# Side-chain chemistry at a minibinder interface with DinB

The site on damage-inducible protein DinB, from a Chloroflexota bacterium, posed a problem of mixed chemistry. Its helices and loops placed hydrophobic side chains among charged and polar ones, so a binder had to cover nonpolar surface without leaving buried polar groups short of partners.

The target sequence was: MDKAALQDLFAYTGWAWDQIRARIPDETTLRTAAPGSGWPALRNCLAHIVLAYDRWVPAIVDLKSRPMPGLAPDDFQTWLQVDAHRRRTRDPLQSHLEAWSDDELRKPHEVDVDGEQIQYSRGELVTHLLLHERGHHGDVTTLFWQLGFDPETVLEYRFHLGRQPRG

The starting minibinder, 63 residues long, was: RPVTYVDQFNADKLAEELAQKGKTPDQIRRIARAKFSKDFDEESLAELEAVVEDALDMLAEMQ

Predicted starting complex, target first:
Amino acid sequence: MDKAALQDLFAYTGWAWDQIRARIPDETTLRTAAPGSGWPALRNCLAHIVLAYDRWVPAIVDLKSRPMPGLAPDDFQTWLQVDAHRRRTRDPLQSHLEAWSDDELRKPHEVDVDGEQIQYSRGELVTHLLLHERGHHGDVTTLFWQLGFDPETVLEYRFHLGRQPRG
Amino acid sequence: RPVTYVDQFNADKLAEELAQKGKTPDQIRRIARAKFSKDFDEESLAELEAVVEDALDMLAEMQ
Repeated sequence: MDKAALQDLFAYTGWAWDQIRARIPDETTLRTAAPGSGWPALRNCLAHIVLAYDRWVPAIVDLKSRPMPGLAPDDFQTWLQVDAHRRRTRDPLQSHLEAWSDDELRKPHEVDVDGEQIQYSRGELVTHLLLHERGHHGDVTTLFWQLGFDPETVLEYRFHLGRQPRG
Repeated sequence: RPVTYVDQFNADKLAEELAQKGKTPDQIRRIARAKFSKDFDEESLAELEAVVEDALDMLAEMQ
């Protein structure tokens, strides 16, 4: 994907996160058990999305992933904990995406992933991270259904585009 | 030592817990600085103080 496409996908995941937050009425809902989804609760799934940034933003920026000792999805209890962590990991990535050229995004690097040297470009790793987040929107939709919320169709990319019907 | 994402998470949690106990923003700043200064140099301390400020702003927005 080129720079403009990656920037749009990054914006889409930010927009989708805001939609998810808007549909959760309170922190009790964030913690309410919904075991049929494969996650204990919404907080666990949302924390998993955020923790992927902890791992992959260092790999994208510094070419070395970070191990994640001491933080797990179960550690995240409140919106503050989830949102603050998300901001801190996404803000540096956003700044780098604005600064990098298409050539810098396509350049192959030897990236240290848990001690293994694997060849990736920065664009490939950004794509991976954002697609990983998008994949977990399905889990969020399942969690909403388990909690009795309306099925989540507002997370589709086309709603981010905001196109008006013709006619 | 360098500030990690775990350190930042713990700073958010500390600010949130103290606010829930009824501490004022100024009290939270003082308590957090005293706690962090034990283990962090001045540059890292400034970074963690910025984390606490962001947490306080977010808590205020949630009200």

All structures and outcomes were computed rather than measured, with the effect of each mutation judged from a prediction of the complex. Each mutant was made from the best design so far and compared with it.

## 1. Aspartate 54 to glutamate

The binder's Asp54, in helix 3, had no steady target contact. Lengthening it left the modelled interface about the same, and the mutation was not kept. Glu54 formed a salt bridge with the target's Arg88, but competition from water may have made that pairing worth little.

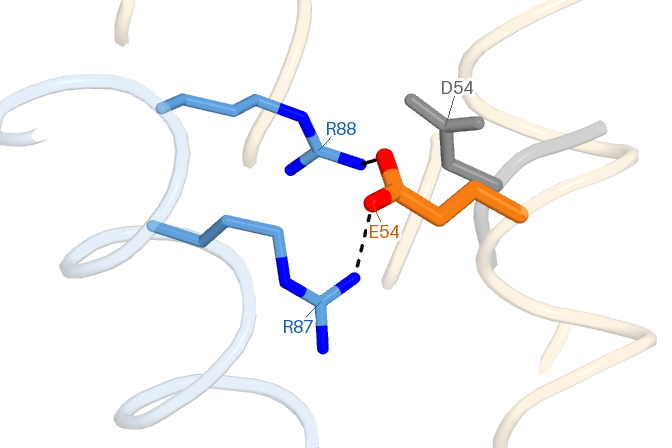
Aspartate 54 to glutamate near target Arg87 and Arg88, with the old side chain gray, the new one orange and target residues blue. The close-ups each come from a single predicted structure, whose polar contacts are dashed; only those that persist from model to model count as bonds in the text.

## 2. Aspartate 12 to arginine and leucine 59 to isoleucine

Asp12, in binder helix 1, formed a salt bridge with target Arg88, while Leu59, in helix 3, lay against target Leu80. The modelled interface deteriorated sharply, and no reliable pose emerged. Repulsion between the arginines was a plausible cause, although the isoleucine may have contributed.

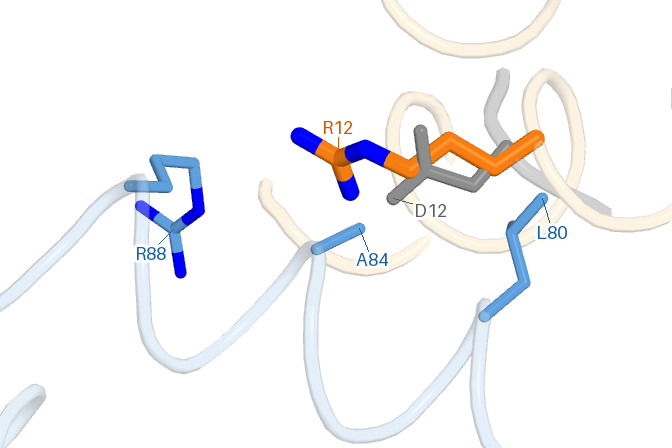
Aspartate 12 to arginine beside target Leu80, Ala84 and Arg88.

## 3. Tyrosine 5 to leucine and glutamine 8 to tyrosine

In binder helix 1, Tyr5 touched the target's Asp54, His85 and Thr89, and Gln8 rested on its Arg88. The pair made no appreciable predicted difference and was set aside. Leu5 lost His85, Tyr8 retained Arg88, and the backbone of binder Val51 gained a hydrogen bond to that arginine. Gains and losses may have balanced.

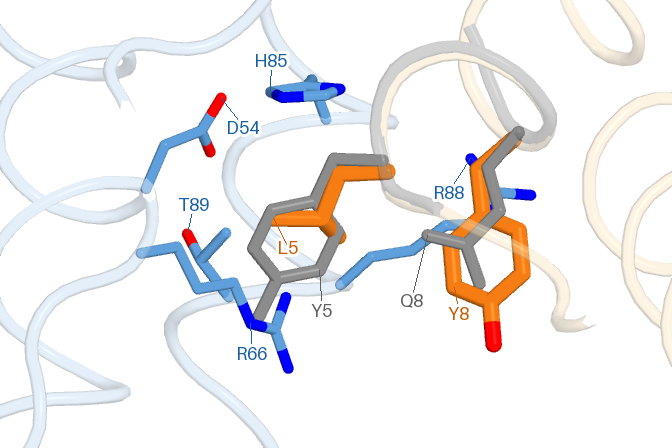
Tyrosine 5 to leucine and glutamine 8 to tyrosine, with target Asp54, His85, Arg88 and Thr89.

## 4. Lysine 21 to glutamate

Lys21, in binder helix 1, made no lasting contact with DinB. Reversing its charge was expected to be neutral, and lysine stayed. Glu21 also found no partner, consistent with a position outside the interface.

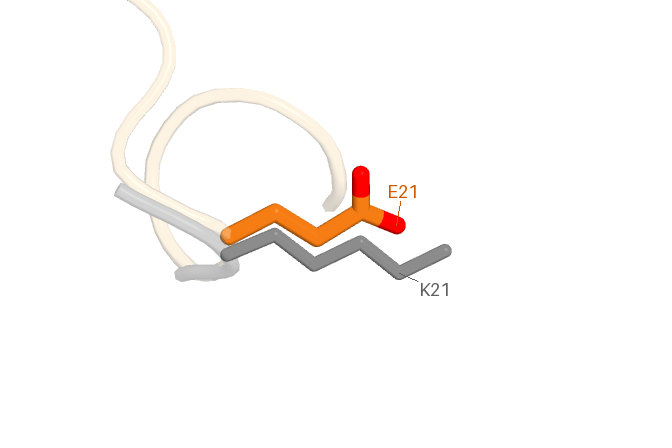
Lysine 21 to glutamate, with no target residue near enough to draw.

## 5. Lysine 13 to glutamate and methionine 62 to lysine

Binder Lys13, in helix 1, grazed target Gln81, and Met62, in helix 3, brushed target Arg21 and Glu27. Together the mutations were expected to hurt greatly, and the binder could not be placed with confidence. Both altered charge, but such faint original contacts did not explain the loss.

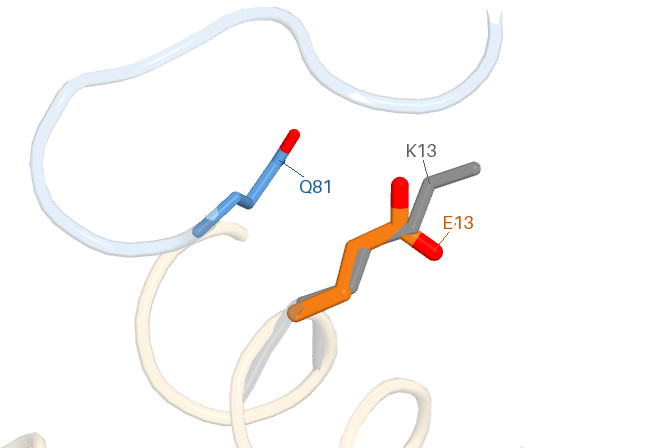
Lysine 13 to glutamate, overlaid on the earlier pose beside target Gln81.

## 6. Alanine 55 to arginine and methionine 58 to phenylalanine

Both binder residues met target Leu80 from helix 3, and Met58 also reached target Asp83, Ala84 and Arg87. A large deterioration followed, leaving no dependable model of the complex. Either bulkier side chain might have crowded the surface around Leu80.

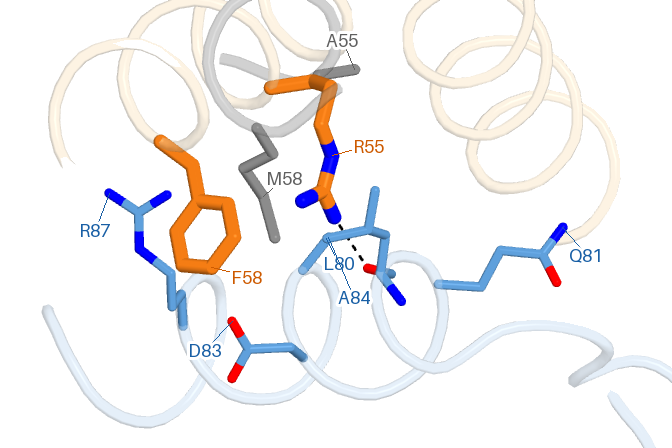
Alanine 55 to arginine and methionine 58 to phenylalanine, facing target Leu80, Asp83, Ala84 and Arg87.

## 7. Phenylalanine 9 to leucine and glutamate 16 to tryptophan

From binder helix 1, Phe9 nestled against target Leu71, Asp75, Phe76 and Gln81. Binder Glu16 hydrogen-bonded to target Thr78 and Gln81, touched Leu80 and lay near the like-charged Glu27. This mutant fared far worse, with no trustworthy pose. Loss of the aromatic packing, the hydrogen bonds or both could have been responsible.

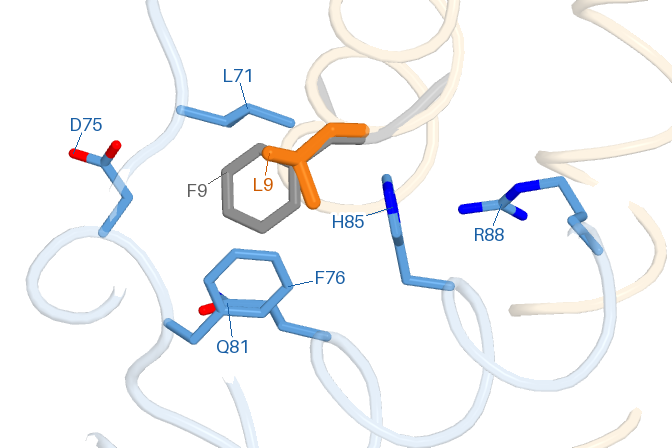
Phenylalanine 9 to leucine, overlaid on the earlier pose among target Leu71, Asp75, Phe76 and Gln81.

## 8. Glutamate 16 to threonine

Here binder Glu16, the hydrogen-bond partner of target Thr78 and Gln81, was changed alone. The modelled interface deteriorated severely, and the binder's placement became uncertain. Threonine was probably too short to reach both partners, a cost that any relief of repulsion from target Glu27 did not repay.

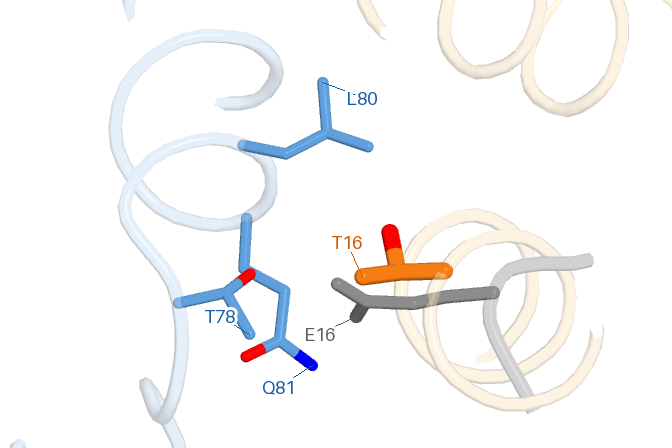
Glutamate 16 to threonine near target Thr78, Leu80 and Gln81.

## 9. Leucine 59 to phenylalanine

Binder Leu59 sat against target Leu80. An aromatic replacement was expected to hurt, so leucine remained. Phe59 only skimmed Leu80, and binder Ala55 lost contact with it, suggesting that the ring fitted poorly. New polar links from binder Val51 and Asp54 to target Arg88 did not compensate.

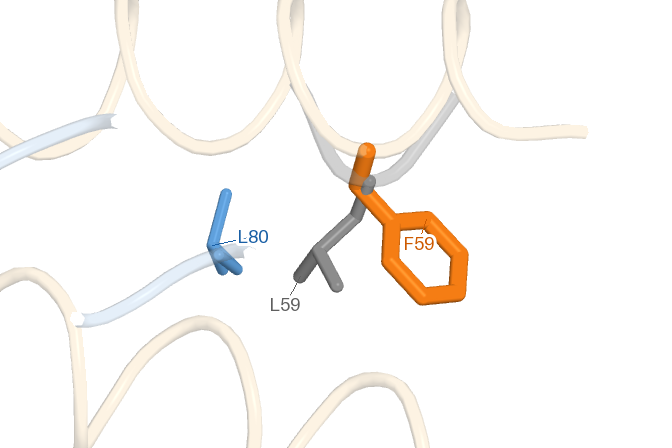
Leucine 59 to phenylalanine beside target Leu80.

## 10. Methionine 58 to leucine

Binder Met58 spanned target Leu80, Asp83, Ala84 and Arg87. With leucine the modelled interface was essentially unchanged, and methionine was retained. Leu58 kept all but Asp83, while binder Val51 lost target Arg88. Those particular contacts appeared dispensable.

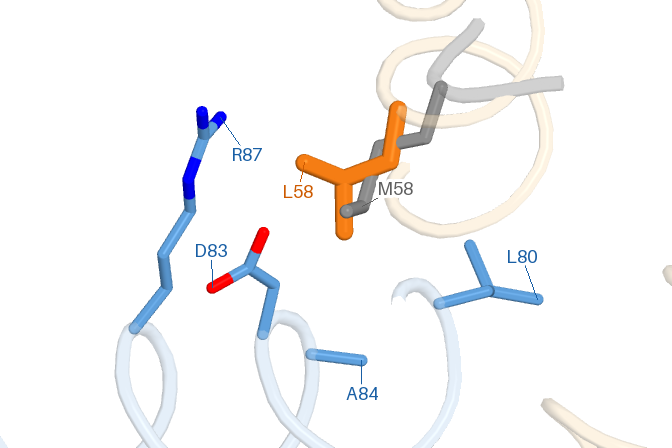
Methionine 58 to leucine against target Leu80, Asp83, Ala84 and Arg87.

## 11. Phenylalanine 9 to histidine and methionine 58 to glutamine

The binder's Phe9 covered the target loop around Leu71 and Phe76, and its Met58 lay along the target helix from Leu80 to Arg87. The prediction was much poorer and gave no convincing pose. Both mutations brought polar groups to hydrophobic contacts, and this mutant alone could not separate their effects.

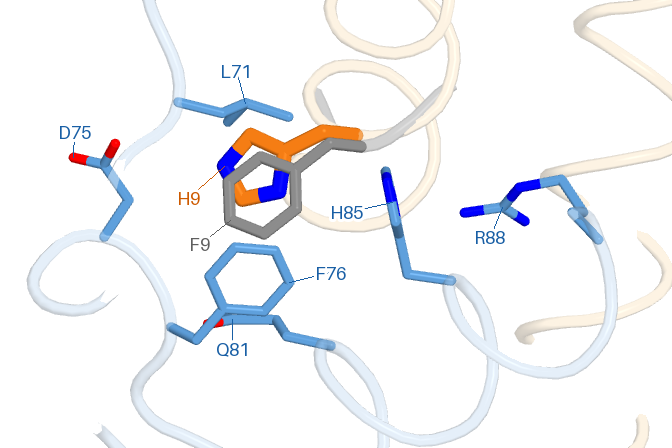
Phenylalanine 9 to histidine, overlaid on the earlier pose near target Leu71, Asp75, Phe76 and Gln81.

## 12. Tyrosine 5 to asparagine and phenylalanine 9 to tyrosine

Binder Tyr5 met target Asp54, His85 and Thr89, while Phe9 faced the target's Leu71 and Phe76. Changing both was expected to do considerable harm, and the bound arrangement was left in doubt. Asparagine may have offered too little surface, or the added hydroxyl at position 9 may have lacked room.

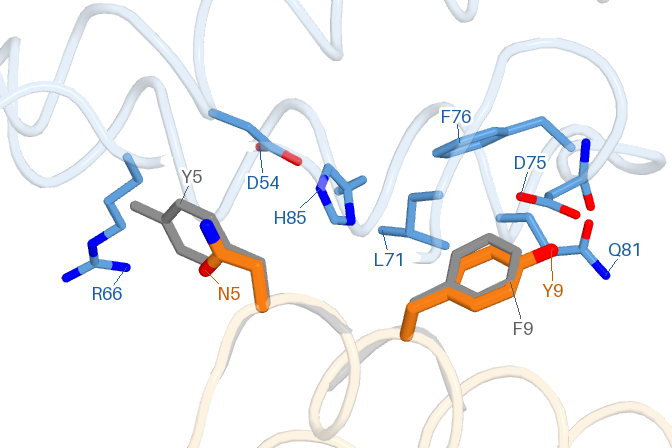
Tyrosine 5 to asparagine and phenylalanine 9 to tyrosine, overlaid on the earlier pose with target Asp54, Leu71, Phe76 and His85.

## 13. Glutamate 16 to alanine

This mutation removed the binder carboxylate that engaged target Thr78 and Gln81. The modelled interface deteriorated greatly, and no secure pose was found. Taken with the threonine result, this suggested that glutamate's reach and ability to accept hydrogen bonds both mattered.

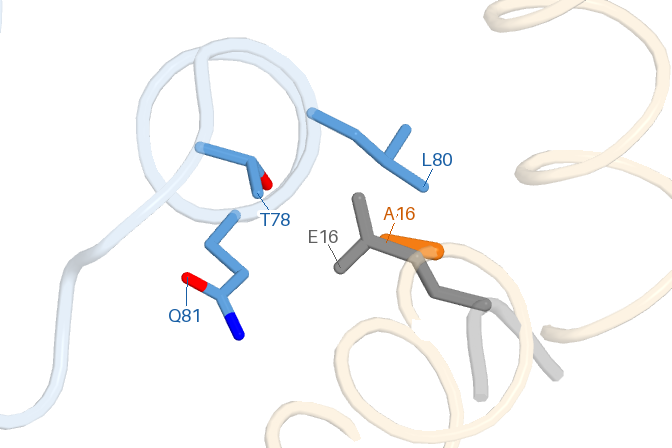
Glutamate 16 to alanine beside target Thr78, Leu80 and Gln81.

## 14. Glutamine 8 to leucine and aspartate 12 to proline

Binder Gln8 and Asp12 both engaged target Arg88, through packing and a salt bridge respectively. The mutant was predicted to be far worse and could not be docked convincingly. Proline lacks a backbone amide hydrogen and may have distorted helix 1, though leucine could have shared the blame.

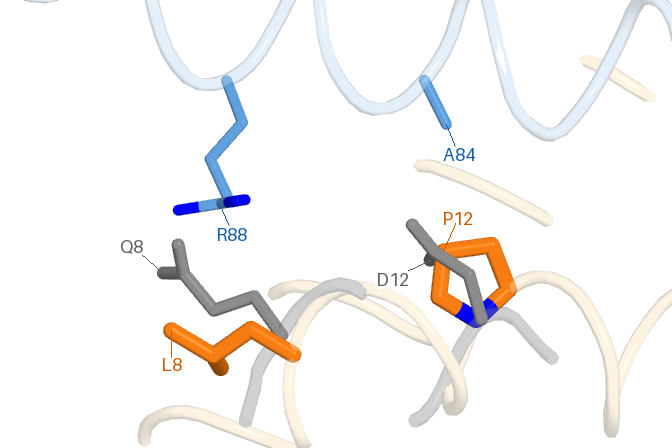
Glutamine 8 to leucine and aspartate 12 to proline near target Ala84 and Arg88.

## 15. Tyrosine 5 to tryptophan

Binder Tyr5 lay against target Asp54, His85 and Thr89. With tryptophan the modelled interface improved, and this mutant became the best design so far. Trp5 kept Asp54 and Thr89, gave up His85, and reached target Val57, Pro58, Arg66 and Arg88. The broader indole probably covered more nonpolar surface, including the arginines' hydrocarbon stems. Elsewhere, binder Asp12 gained contact with target Leu80, while binder Glu16, Val51 and Met58 lost some packing.

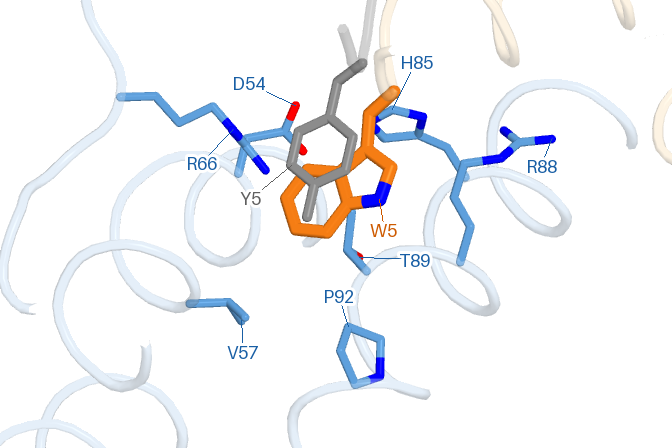
Tyrosine 5 to tryptophan among target Asp54, Val57, Arg66, His85, Arg88 and Thr89.

## 16. Aspartate 12 to glutamate and lysine 13 to arginine

In the Trp5 design, binder Asp12 touched target Leu80 and paired with Arg88, while binder Lys13 just reached target Gln81. Although both charges were preserved, the modelled interface deteriorated steeply and lacked a reliable pose. The larger side chains may have been hard to accommodate, but neither was tested alone.

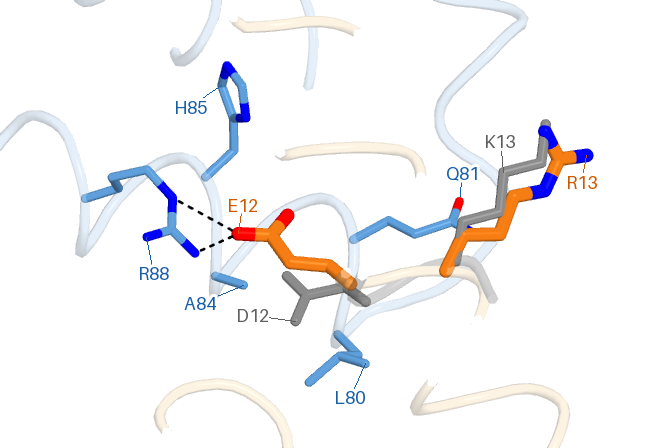
Aspartate 12 to glutamate and lysine 13 to arginine, with target Leu80, Gln81, Ala84 and Arg88.

## 17. Glutamine 8 to leucine and methionine 62 to glutamine

Binder Gln8 now hydrogen-bonded to target Arg88 as well as resting on it, and binder Met62 grazed target Glu27. The pair was expected to hurt substantially. Leu8 kept the packing without the hydrogen bond, and Gln62 lightly brushed target Glu27, Trp79 and Leu80. These modest differences did not account for so large a decline.

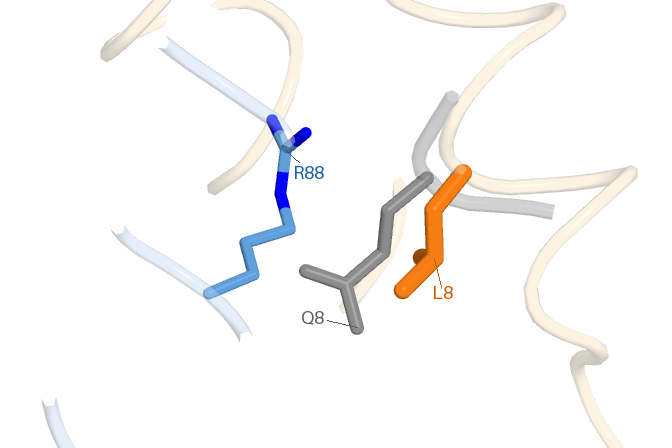
Glutamine 8 to leucine beside target Arg88.

## 18. Glutamine 8 to alanine and aspartate 12 to valine

Binder Gln8 and Asp12 held target Arg88 by a hydrogen bond and a salt bridge, with Asp12 also touching target Leu80. The modelled interface improved, and both mutations joined Trp5 in the best design so far.

Both polar links disappeared, but Ala8 still touched Arg88, and Val12 settled against target Leu80 and Ala84. Binder Glu16, Val51 and Met58 recovered their earlier packing. Compact nonpolar side chains plausibly let the helices fit together better, although neither mutation could be credited separately.

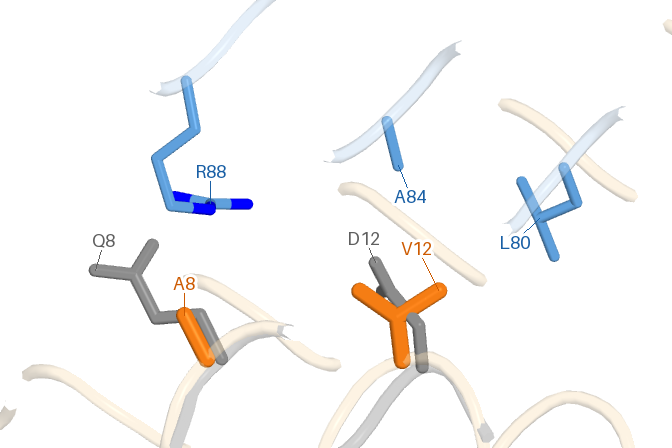
Glutamine 8 to alanine and aspartate 12 to valine, facing target Leu80, Ala84 and Arg88.

## 19. Methionine 58 to glutamine

Binder Met58 again contacted target Leu80, Asp83, Ala84 and Arg87. Glutamine had little predicted effect and was not adopted. Gln58 retained only Leu80, a loss perhaps offset by a new salt bridge from binder Asp54 to target Arg87. This tolerance pointed to His9 as the likelier problem in mutant 11, although the backgrounds differed.

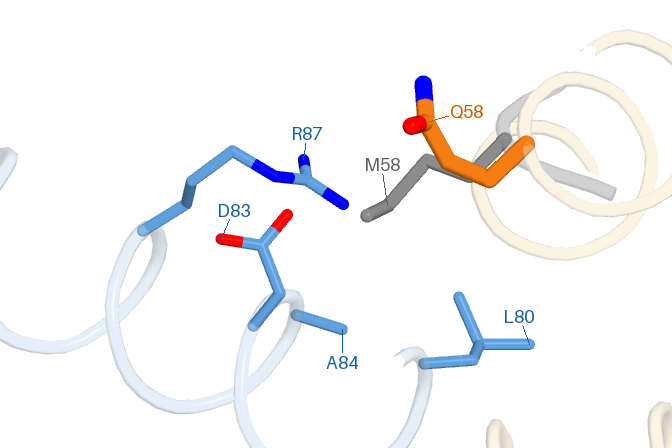
Methionine 58 to glutamine near target Leu80, Asp83, Ala84 and Arg87.

## The final design and the preferences of the site

The best design overall was mutant 18, carrying tyrosine 5 to tryptophan, glutamine 8 to alanine and aspartate 12 to valine. Its interface was predicted with confidence and judged far better than that of the starting design.

Its sequence was: RPVTWVDAFNAVKLAEELAQKGKTPDQIRRIARAKFSKDFDEESLAELEAVVEDALDMLAEMQ

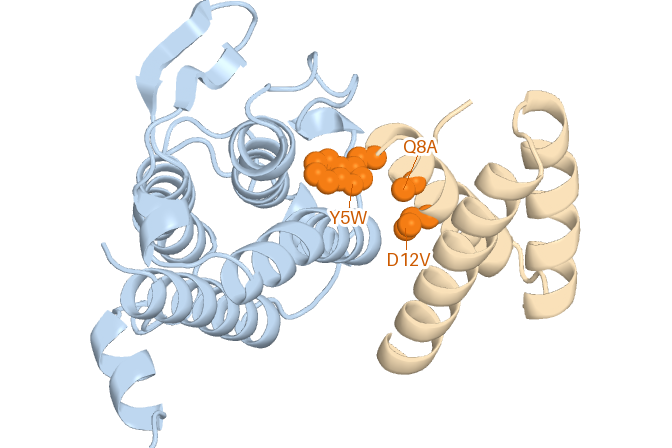
The final complex, with the target pale blue, the binder pale orange and side chains that differ from the start as orange spheres.

The predictions favored an interface carried mainly by binder helix 1. Position 5 did best with a broad aromatic, tryptophan, reaching target Val57 and Pro58. Position 16 called for glutamate, hydrogen-bonded to target Thr78 and Gln81. Between them, phenylalanine at position 9 suited target Leu71 and Phe76, although it was never replaced alone. At positions 8 and 12, a small nonpolar pair was preferred to the original polar partners of target Arg88. Helix 3 added support, with binder Val51 against Arg88, Leu59 against target Leu80, and a tolerant position 58 that accepted methionine, leucine or glutamine.

The predictions argued against shortening binder Glu16 or placing phenylalanine at position 59. Less directly, paired mutations warned against replacing Phe9, putting leucine at position 8, using proline or long charged residues at 12, enlarging 55 and 58 together, or changing the charges at 13 and 62 together. Extra salt bridges to the target's arginines brought no evident gain. What the predictions favored was well-fitted nonpolar packing that preserved the hydrogen bonds of Glu16.